The target was transcription termination factor Rho from Bacillales, possibly a single domain of it: MNWEDVCQAFPEQWVLIEAVQAHTNEESERILDEIAPLKKFSNSPDAMRAYQKIHRNDPRRELYVLHTSRKEPNIIEKKWVGVRK

The starting binder was a nanobody (VHH): DVQLVESGGGLVQAGGSLRLSCAASGFTLSKYSTYWGRQAPGKGREWVSGIFGDDLLKAYASSVKGRFTISRDNAKNTLYLQMNNLKPEDTALYYCAKIETAGFRKLYWGQGTQVTVSS

Structure prediction before any mutation:
Amino acid sequence: MNWEDVCQAFPEQWVLIEAVQAHTNEESERILDEIAPLKKFSNSPDAMRAYQKIHRNDPRRELYVLHTSRKEPNIIEKKWVGVRK
Amino acid sequence: DVQLVESGGGLVQAGGSLRLSCAASGFTLSKYSTYWGRQAPGKGREWVSGIFGDDLLKAYASSVKGRFTISRDNAKNTLYLQMNNLKPEDTALYYCAKIETAGFRKLYWGQGTQVTVSS
Repeated sequence: MNWEDVCQAFPEQWVLIEAVQAHTNEESERILDEIAPLKKFSNSPDAMRAYQKIHRNDPRRELYVLHTSRKEPNIIEKKWVGVRK
Repeated sequence: DVQLVESGGGLVQAGGSLRLSCAASGFTLSKYSTYWGRQAPGKGREWVSGIFGDDLLKAYASSVKGRFTISRDNAKNTLYLQMNNLKPEDTALYYCAKIETAGFRKLYWGQGTQVTVSS
């Protein structure tokens, strides 16, 4: 699935998604090539709690909490400085 | 071993119907998010329909909504896609996928079943 597919499937909702395949372009934008939706939520606190639970158990998974009203994910990868949280 | 085996494809005239099956082995289908995708000749892979999360949320691509129905039989460990009012643009290799939440490999795919819709 791409982001457009996620938005069509889960309109106007908070989603917890995993980047199955992704890359970073020359402008430090993280482009999600393949997305796996994991859960949907009506509010961001519940979505963030679900993210934190999975991240604590496996911090190597590339997870995002996003609202599907966004036309684009707009993810910017910053300079790596330590453990991802 | 995780295996997904698709069946039920074939040649059908426009306006016709087909029911696809995906027999799952090596995992319990109801414990994972699963979906149908398709790939037409000369095109990239397209997401079609899925069952997601613990709530068994069903979702459809806009191109198939109202014509296709995803379902699952937990006793048979089998995912289904009922396809009605088929159109020539539905011609593709249809495959089912399992979303993995742990380990190295994130997606498992079947080999697919061919659906050909003639005008």

The site centred on strands of the target, including Glu18 to Gln21 and Glu34 to Lys40, with Asp5, Gln8 and Ala9 in a helix and Met1, Phe10, Asp58 and Arg61 in loops. Numbering is sequential along each chain and follows no antibody scheme.

In the starting binder, framework Trp47 lay against target Met1, Asp5 and Ala9. In CDR2, Phe52 covered target Met1, Phe10 and Pro37, Asp54 formed a salt bridge with target Lys39, Leu57 rested on target Phe10 and Lys40, and Ala59 met target Ala9. In CDR3, Ile99 sat against target Ala36, and the Thr101 backbone hydrogen-bonded to target Arg61. Binder Lys106 lay along target Val20 and paired with Glu18, while binder Leu107 contacted target Val20 and Glu34.

All structures and effects here came from computer prediction, with nothing measured in a lab. Each variant was compared with the baseline, meaning the best design up to that point, initially the starting binder.

Leu107Lys, in CDR3, had a neutral predicted effect. The leucine had rested on target Val20 and Glu34, whereas the lysine formed a salt bridge with Glu34. The binder shifted, gaining a salt bridge from its Asp55 to target Lys39 but losing its contacts with target Ala9, among other changes. The new charge pairs may have roughly offset the lost packing, and the replacement was not kept.

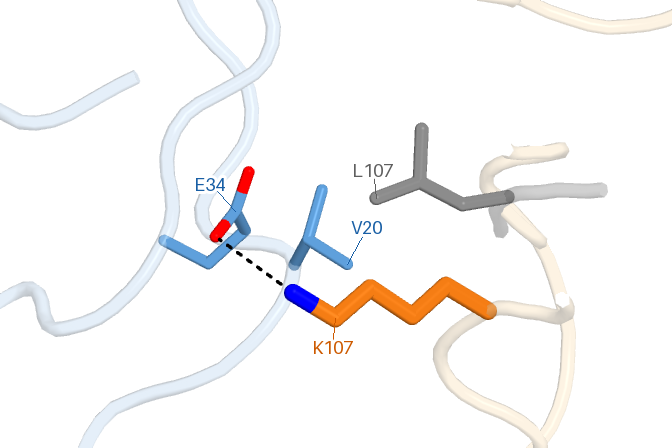
Leu107Lys beside target Val20 and Glu34, with the old side chain in gray, the new one in orange and target residues in blue. Throughout, dashed lines are the polar contacts of just the one model drawn; some don't hold up in repeat predictions, and the text doesn't count them.

Arg105Lys + Leu107Val, both in CDR3, also left the prediction about level and was not kept. Neither side chain at 105 held a lasting contact with the target. The shorter valine only grazed target Val20 and Glu34, and the binder again moved off target Ala9. Close packing at 107 therefore seemed dispensable in this setting.

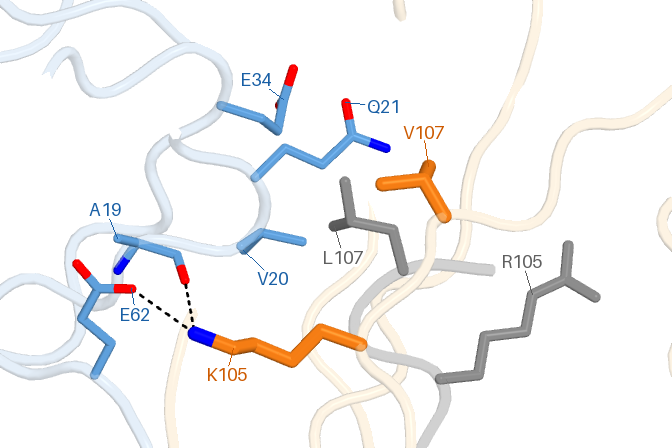
Arg105Lys + Leu107Val with target Ala19, Val20, Gln21, Glu34 and Glu62.

For Ser33Gly + Leu56Gly + Lys106Phe, one replacement in each CDR, the predicted effect was strongly negative. Binder Ser33 had only brushed target Pro37, and binder Leu56 had no stable partner, but Lys106 had supplied the salt bridge to target Glu18. Phenylalanine cannot pair with a carboxylate, which offered one explanation. The variant could not be placed reliably on the target, however, and the glycines may also have mattered.

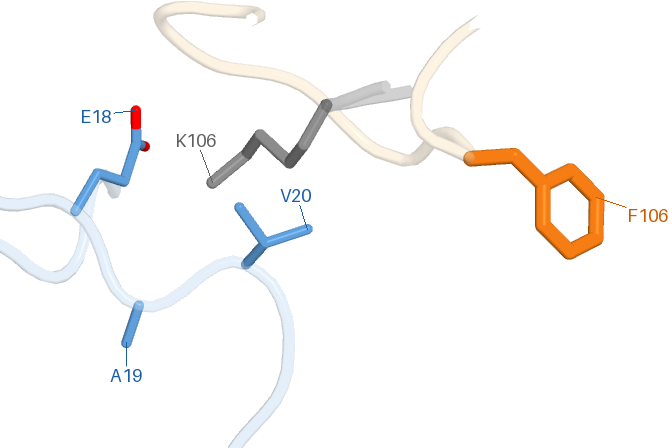
Lys106Phe overlaid on the baseline pose, near target Glu18, Ala19 and Val20.

Lys106Phe + Leu107Ile had a negative predicted effect. The binding arrangement became uncertain, leaving no new contacts to read. Isoleucine preserved the hydrocarbon character of a position that had already tolerated lysine and valine. Suspicion thus fell on the loss of the positive charge facing target Glu18, although Lys106Phe was not tested alone.

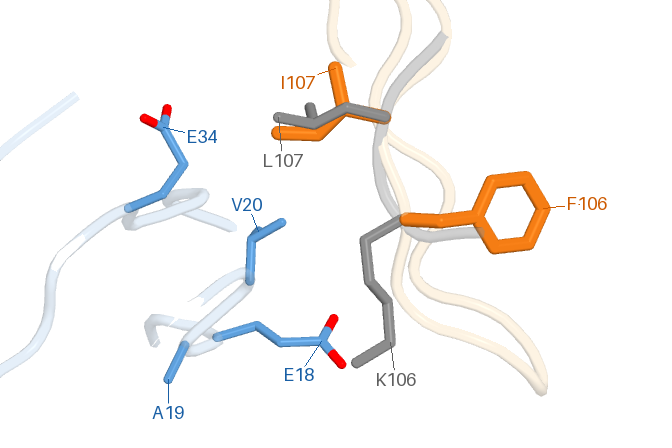
Lys106Phe + Leu107Ile overlaid on the baseline pose, with target Glu18, Val20 and Glu34.

Tyr35Ile + Gly53Leu + Thr101Ser spanned the three CDRs, and its predicted effect was strongly negative. Binder Tyr35 and Gly53 had lightly touched target Glu34 and Leu38, respectively, and no dependable complex emerged once they were replaced. Serine could in principle have kept the backbone hydrogen bond from 101 to target Arg61. A leucine in place of glycine might have crowded or reshaped CDR2, but the individual effects could not be separated.

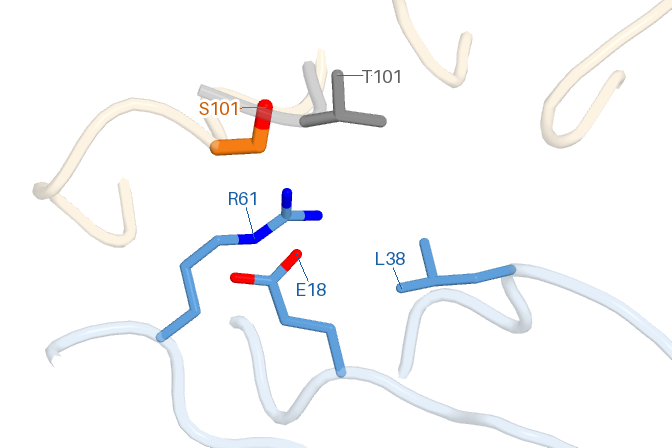
Thr101Ser with target Glu18, Leu38 and Arg61.

A large negative effect was also predicted for Tyr35Phe + Phe52Asn. The first replacement removed only a hydroxyl from a residue skimming target Glu34. The second put a small polar amide where a ring had covered target Met1, Phe10 and Pro37. Poorer coverage of that nonpolar patch seemed the likelier cause, though the variant's placement was too doubtful to show it.

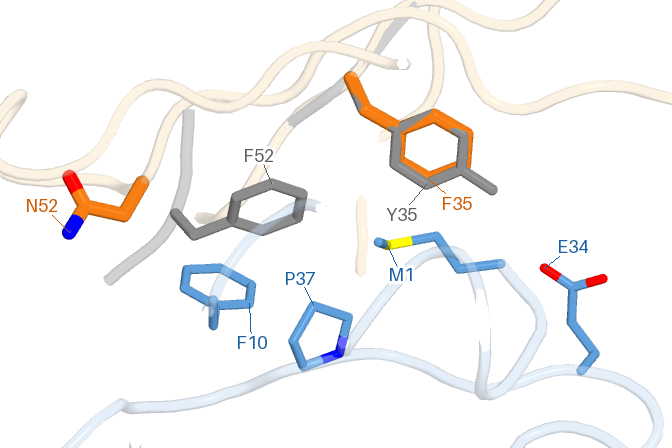
Tyr35Phe + Phe52Asn superimposed on the baseline pose, with target Met1, Phe10, Glu34 and Pro37.

Phe52Leu + Ile99Arg + Thr101Ser came out strongly negative in the prediction. Leucine kept binder position 52 hydrophobic but lacked the ring's broad face, and arginine brought a long, charged side chain to where Ile99 had met the methyl group of target Ala36. Either could have spoiled the fit, as could the serine at 101. With no trustworthy pose, the cause stayed open.

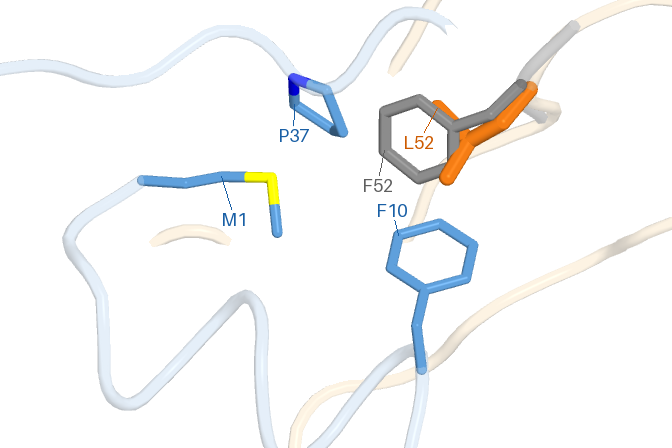
Phe52Leu laid over the baseline pose, beside target Met1, Phe10 and Pro37.

With Tyr35Asn + Phe52Trp + Leu57Gln, the predicted effect was again strongly negative. The binder found no well-defined position on the target. Tryptophan retained an aromatic face at 52 but may have been too bulky, while glutamine made position 57 polar where leucine had lain against target Phe10 and Lys40. The binder also lost its ring at 35, so this was no clean test of tryptophan.

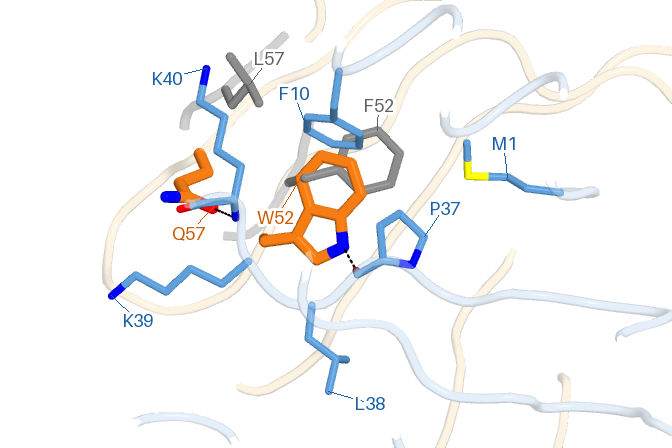
Phe52Trp + Leu57Gln with target Met1, Phe10 and Pro37 to Lys40.

Ser33Arg, alone in CDR1, had a negative predicted effect. The small serine had sat just within reach of target Pro37, and with arginine there the complex was no longer modelled with confidence. The position may have lacked room for a long side chain, or the added charge may have been unwelcome near target Arg61.

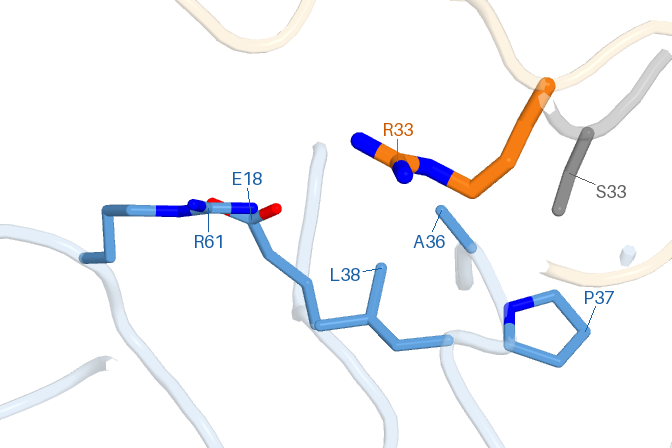
Ser33Arg among target Glu18, Ala36, Pro37, Leu38 and Arg61.

The predicted effect of Phe52Pro + Ile99Gln + Thr101Val was strongly negative. Proline removed the ring from target Met1, Phe10 and Pro37 and would have constrained the CDR2 backbone. In CDR3, glutamine put a polar group at the position facing target Ala36, and valine removed the hydroxyl at 101. No reliable structure was available to tell these possible costs apart.

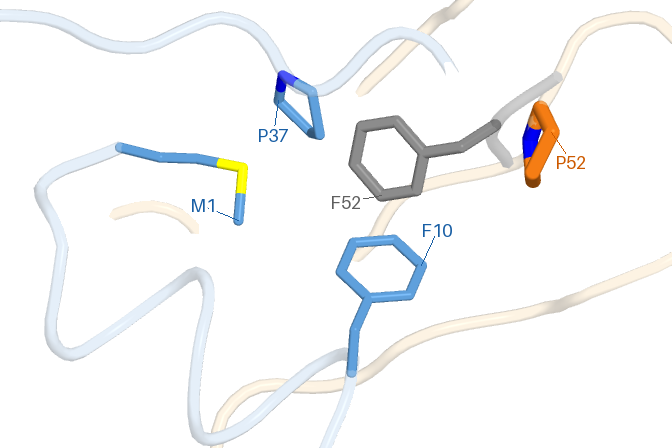
Phe52Pro overlaid on the baseline pose, with target Met1, Phe10 and Pro37.

Leu107Phe was neutral in its predicted effect. The ring kept the contact with target Val20 but not the one with Glu34. As the binder resettled, its Phe52 traded target Phe10 for Ala36, and its Ala59 moved from target Ala9 to Met1 and Phe10. Position 107 apparently accepted a larger hydrophobic group without profiting from it, and the leucine stayed.

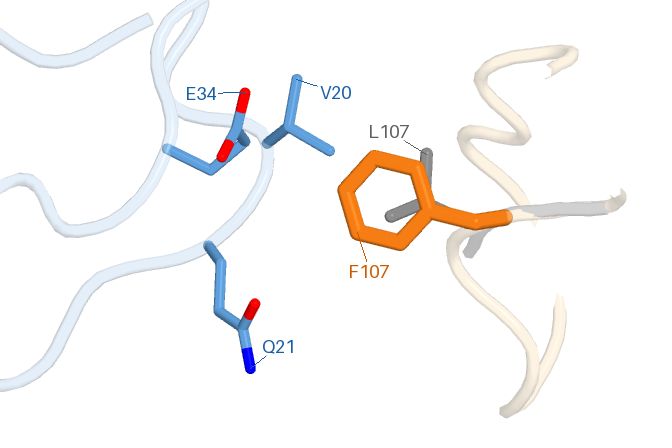
Leu107Phe near target Val20, Gln21 and Glu34, with the baseline binder laid onto the variant's pose.

Phe52Glu + Thr101Trp gave a large negative predicted effect. Burying a carboxylate against target Met1, Phe10 and Pro37 would have stripped it of water without offering a charged side chain as partner. Tryptophan added considerable bulk where the CDR3 backbone had approached target Arg61. Both explanations were inferred from the baseline, since the variant had no credible docked arrangement.

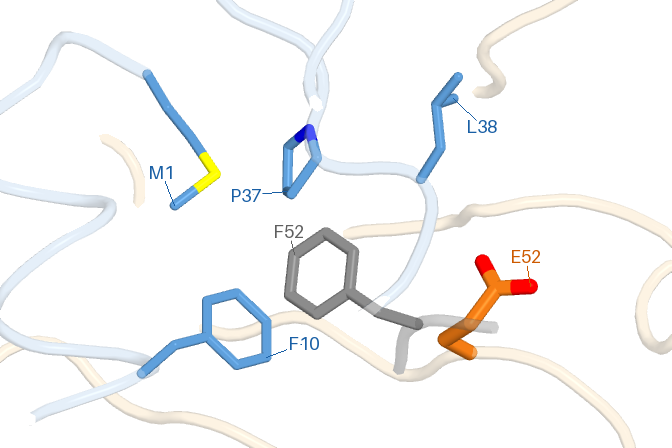
Phe52Glu superimposed on the baseline pose, with target Met1, Phe10, Pro37 and Leu38.

For Phe52Val + Leu57Pro, both in CDR2, the prediction was strongly negative. The original side chains had shared target Phe10, and their successors could not be located with any certainty. Valine is nonpolar but has much less reach than phenylalanine, and proline both shortens the side chain and restricts the backbone. Hydrophobic character alone appeared insufficient for this pair.

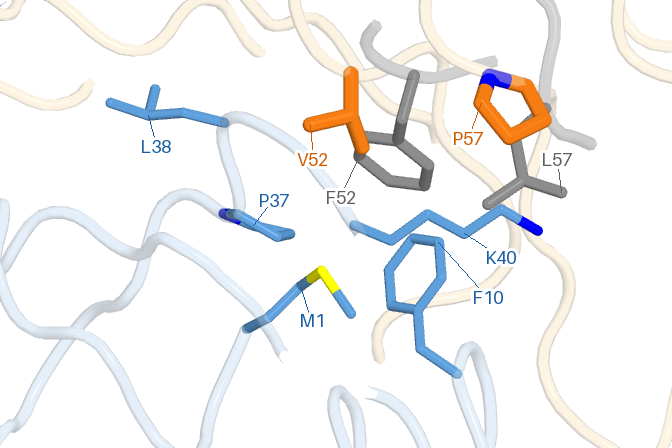
Phe52Val + Leu57Pro with target Met1, Phe10, Pro37, Leu38 and Lys40.

Ser33Asp + Lys106Thr likewise had a strongly negative predicted effect. Threonine could not reproduce the salt bridge to target Glu18, and aspartate introduced a charge near target Pro37. Together they made the binder more negative opposite strands bearing target Glu18 and Glu34, so repulsion was plausible, though the pose was unresolved. The starting binder remained the baseline.

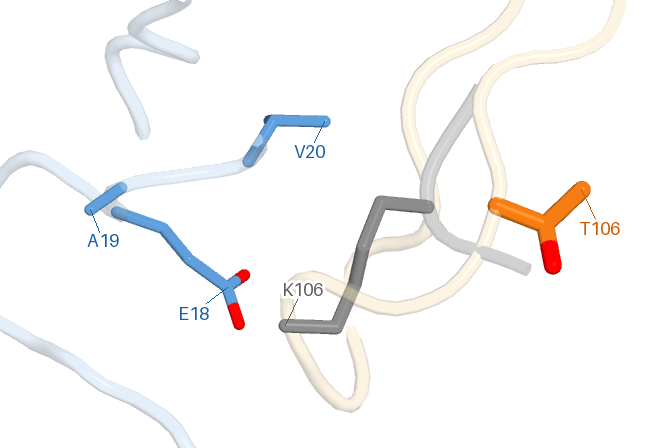
Lys106Thr laid over the baseline pose, beside target Glu18, Ala19 and Val20.

Lys58Ile + Leu107Ile had a positive predicted effect. In CDR2, Lys58 had made no consistent contact, whereas Ile58 lightly touched target Phe10. Binder Ile107 lay against target Val20 and Glu34, as the leucine had. The pose shifted, so that binder Asp55 paired with target Lys39, binder Leu57 reached target Pro37, and binder Phe52 exchanged target Phe10 for Ala36. Binder Ala59 left target Ala9, and binder Ile99 left target Ala36.

The gain may have come from this reseating, although similar contacts had appeared in neutral variants, and neither replacement could be credited separately. Both were carried into the new baseline.

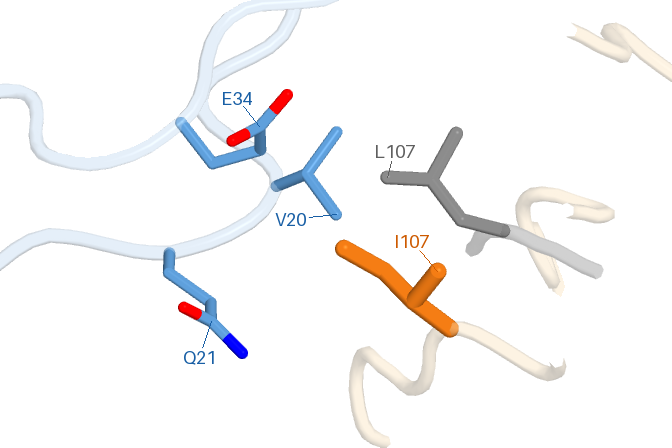
Leu107Ile beside target Val20, Gln21 and Glu34.

On that baseline, Ile99Leu + Ile107Asn produced a negative predicted effect and was dropped. Both isoleucines had been resting on target Val20. Binder Leu99 contacted target Ala36 instead, and binder Asn107 only skimmed target Val20 and Glu34. CDR2 also lost contacts, from Phe52 to target Ala36 and from Leu57 to target Pro37. Since a loosely fitting valine at 107 had been tolerated earlier, the cost may have come from asparagine's polarity or from withdrawing both side chains from target Val20 at once.

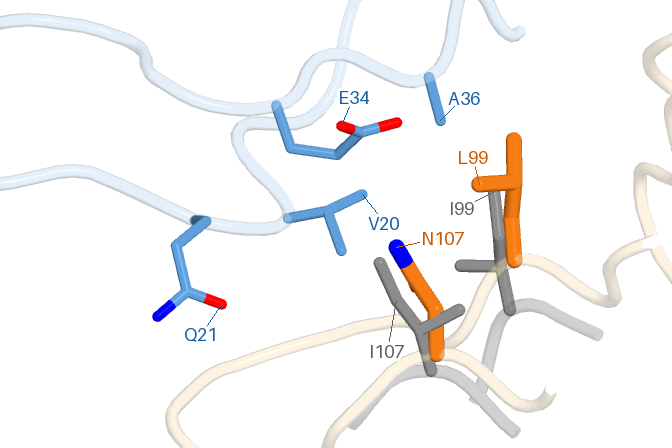
Ile99Leu + Ile107Asn with target Val20, Gln21, Glu34 and Ala36.

For Leu56Gly, alone in CDR2, the predicted effect was strongly positive. Neither leucine nor glycine held a steady contact with the target, so local contacts did not explain it. The gains appeared in CDR3, where Thr101 now lay against target Glu18 and hydrogen-bonded to it, and binder Arg105 settled against target Glu62. Glycine permits backbone angles that leucine disfavors and may have relaxed CDR2 enough to improve the overall fit.

The replacement joined the baseline. Its earlier appearance alongside Ser33Gly + Lys106Phe had probably been undermined by those companions, though the background also differed.

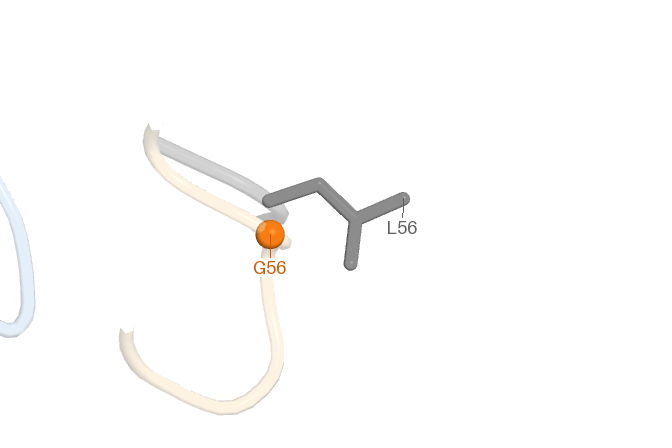
Leu56Gly, with no target residue near enough to be drawn.

Phe52Tyr + Ala102Arg + Arg105Asn had a positive predicted effect, and all three replacements were kept. Tyrosine preserved the ring's contacts with target Met1, Ala36 and Pro37. Binder Ala102 had grazed target Asp58, whereas Arg102 came close to target Arg61, a seemingly unfavorable meeting of like charges.

Binder Arg105 had contacted target Val20, hydrogen-bonded to the backbone of target Ala19 and formed a salt bridge with target Glu62, but it had also sat near the positive charge of target Arg30. The uncharged Asn105 instead hydrogen-bonded to the backbone of target Val20. Elsewhere, binder Thr101 gained contact with target Val20, while binder Leu57 left target Pro37 and binder Ser62 lost a hydrogen bond to target Gln8. These mixed changes did not clearly account for the gain or single out one replacement.

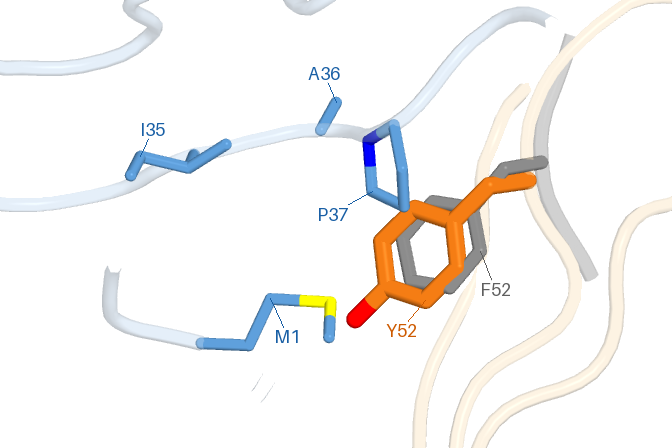
Phe52Tyr with target Met1, Ile35, Ala36 and Pro37.

The best design overall carried Phe52Tyr + Leu56Gly + Lys58Ile + Ala102Arg + Arg105Asn + Leu107Ile. Relative to the starting binder, the combined predicted effect was strongly positive, and the interface was modelled with confidence.

Its sequence was: DVQLVESGGGLVQAGGSLRLSCAASGFTLSKYSTYWGRQAPGKGREWVSGIYGDDGLIAYASSVKGRFTISRDNAKNTLYLQMNNLKPEDTALYYCAKIETRGFNKIYWGQGTQVTVSS

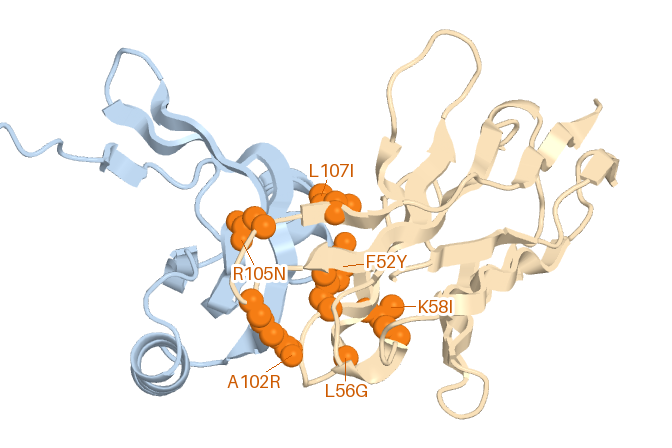
The whole final complex, with the target in pale blue, the binder in pale orange and the side chains that differ from the start as orange spheres.

The predictions favored a binder that covered two largely nonpolar areas of the target. At the first, a phenylalanine or tyrosine ring at binder position 52 lay on target Met1, Ala36 and Pro37. Binder Leu57 spanned target Phe10 and Leu38 to Lys40, binder Ala59 shared that Phe10, and binder Trp47 covered target Met1 and Asp5. At the second, branched hydrophobic side chains at binder positions 99 and 107 met target Val20, with 107 fairly tolerant of change.

Polar contacts completed the favored interface: an acid at binder position 55 for target Lys39, threonine at 101 for target Glu18, and asparagine at 105 for the backbone of target Val20. Glycine was preferred to leucine at binder position 56, despite having no steady contact of its own.

The predictions argued against arginine at binder position 33. With less certainty, because the replacements came in combinations, they also disfavored nonaromatic residues at 52, glutamine or proline at 57, polar or charged residues at 99, and replacing binder Tyr35 or Lys106, although neither was among the main contacts of the best design.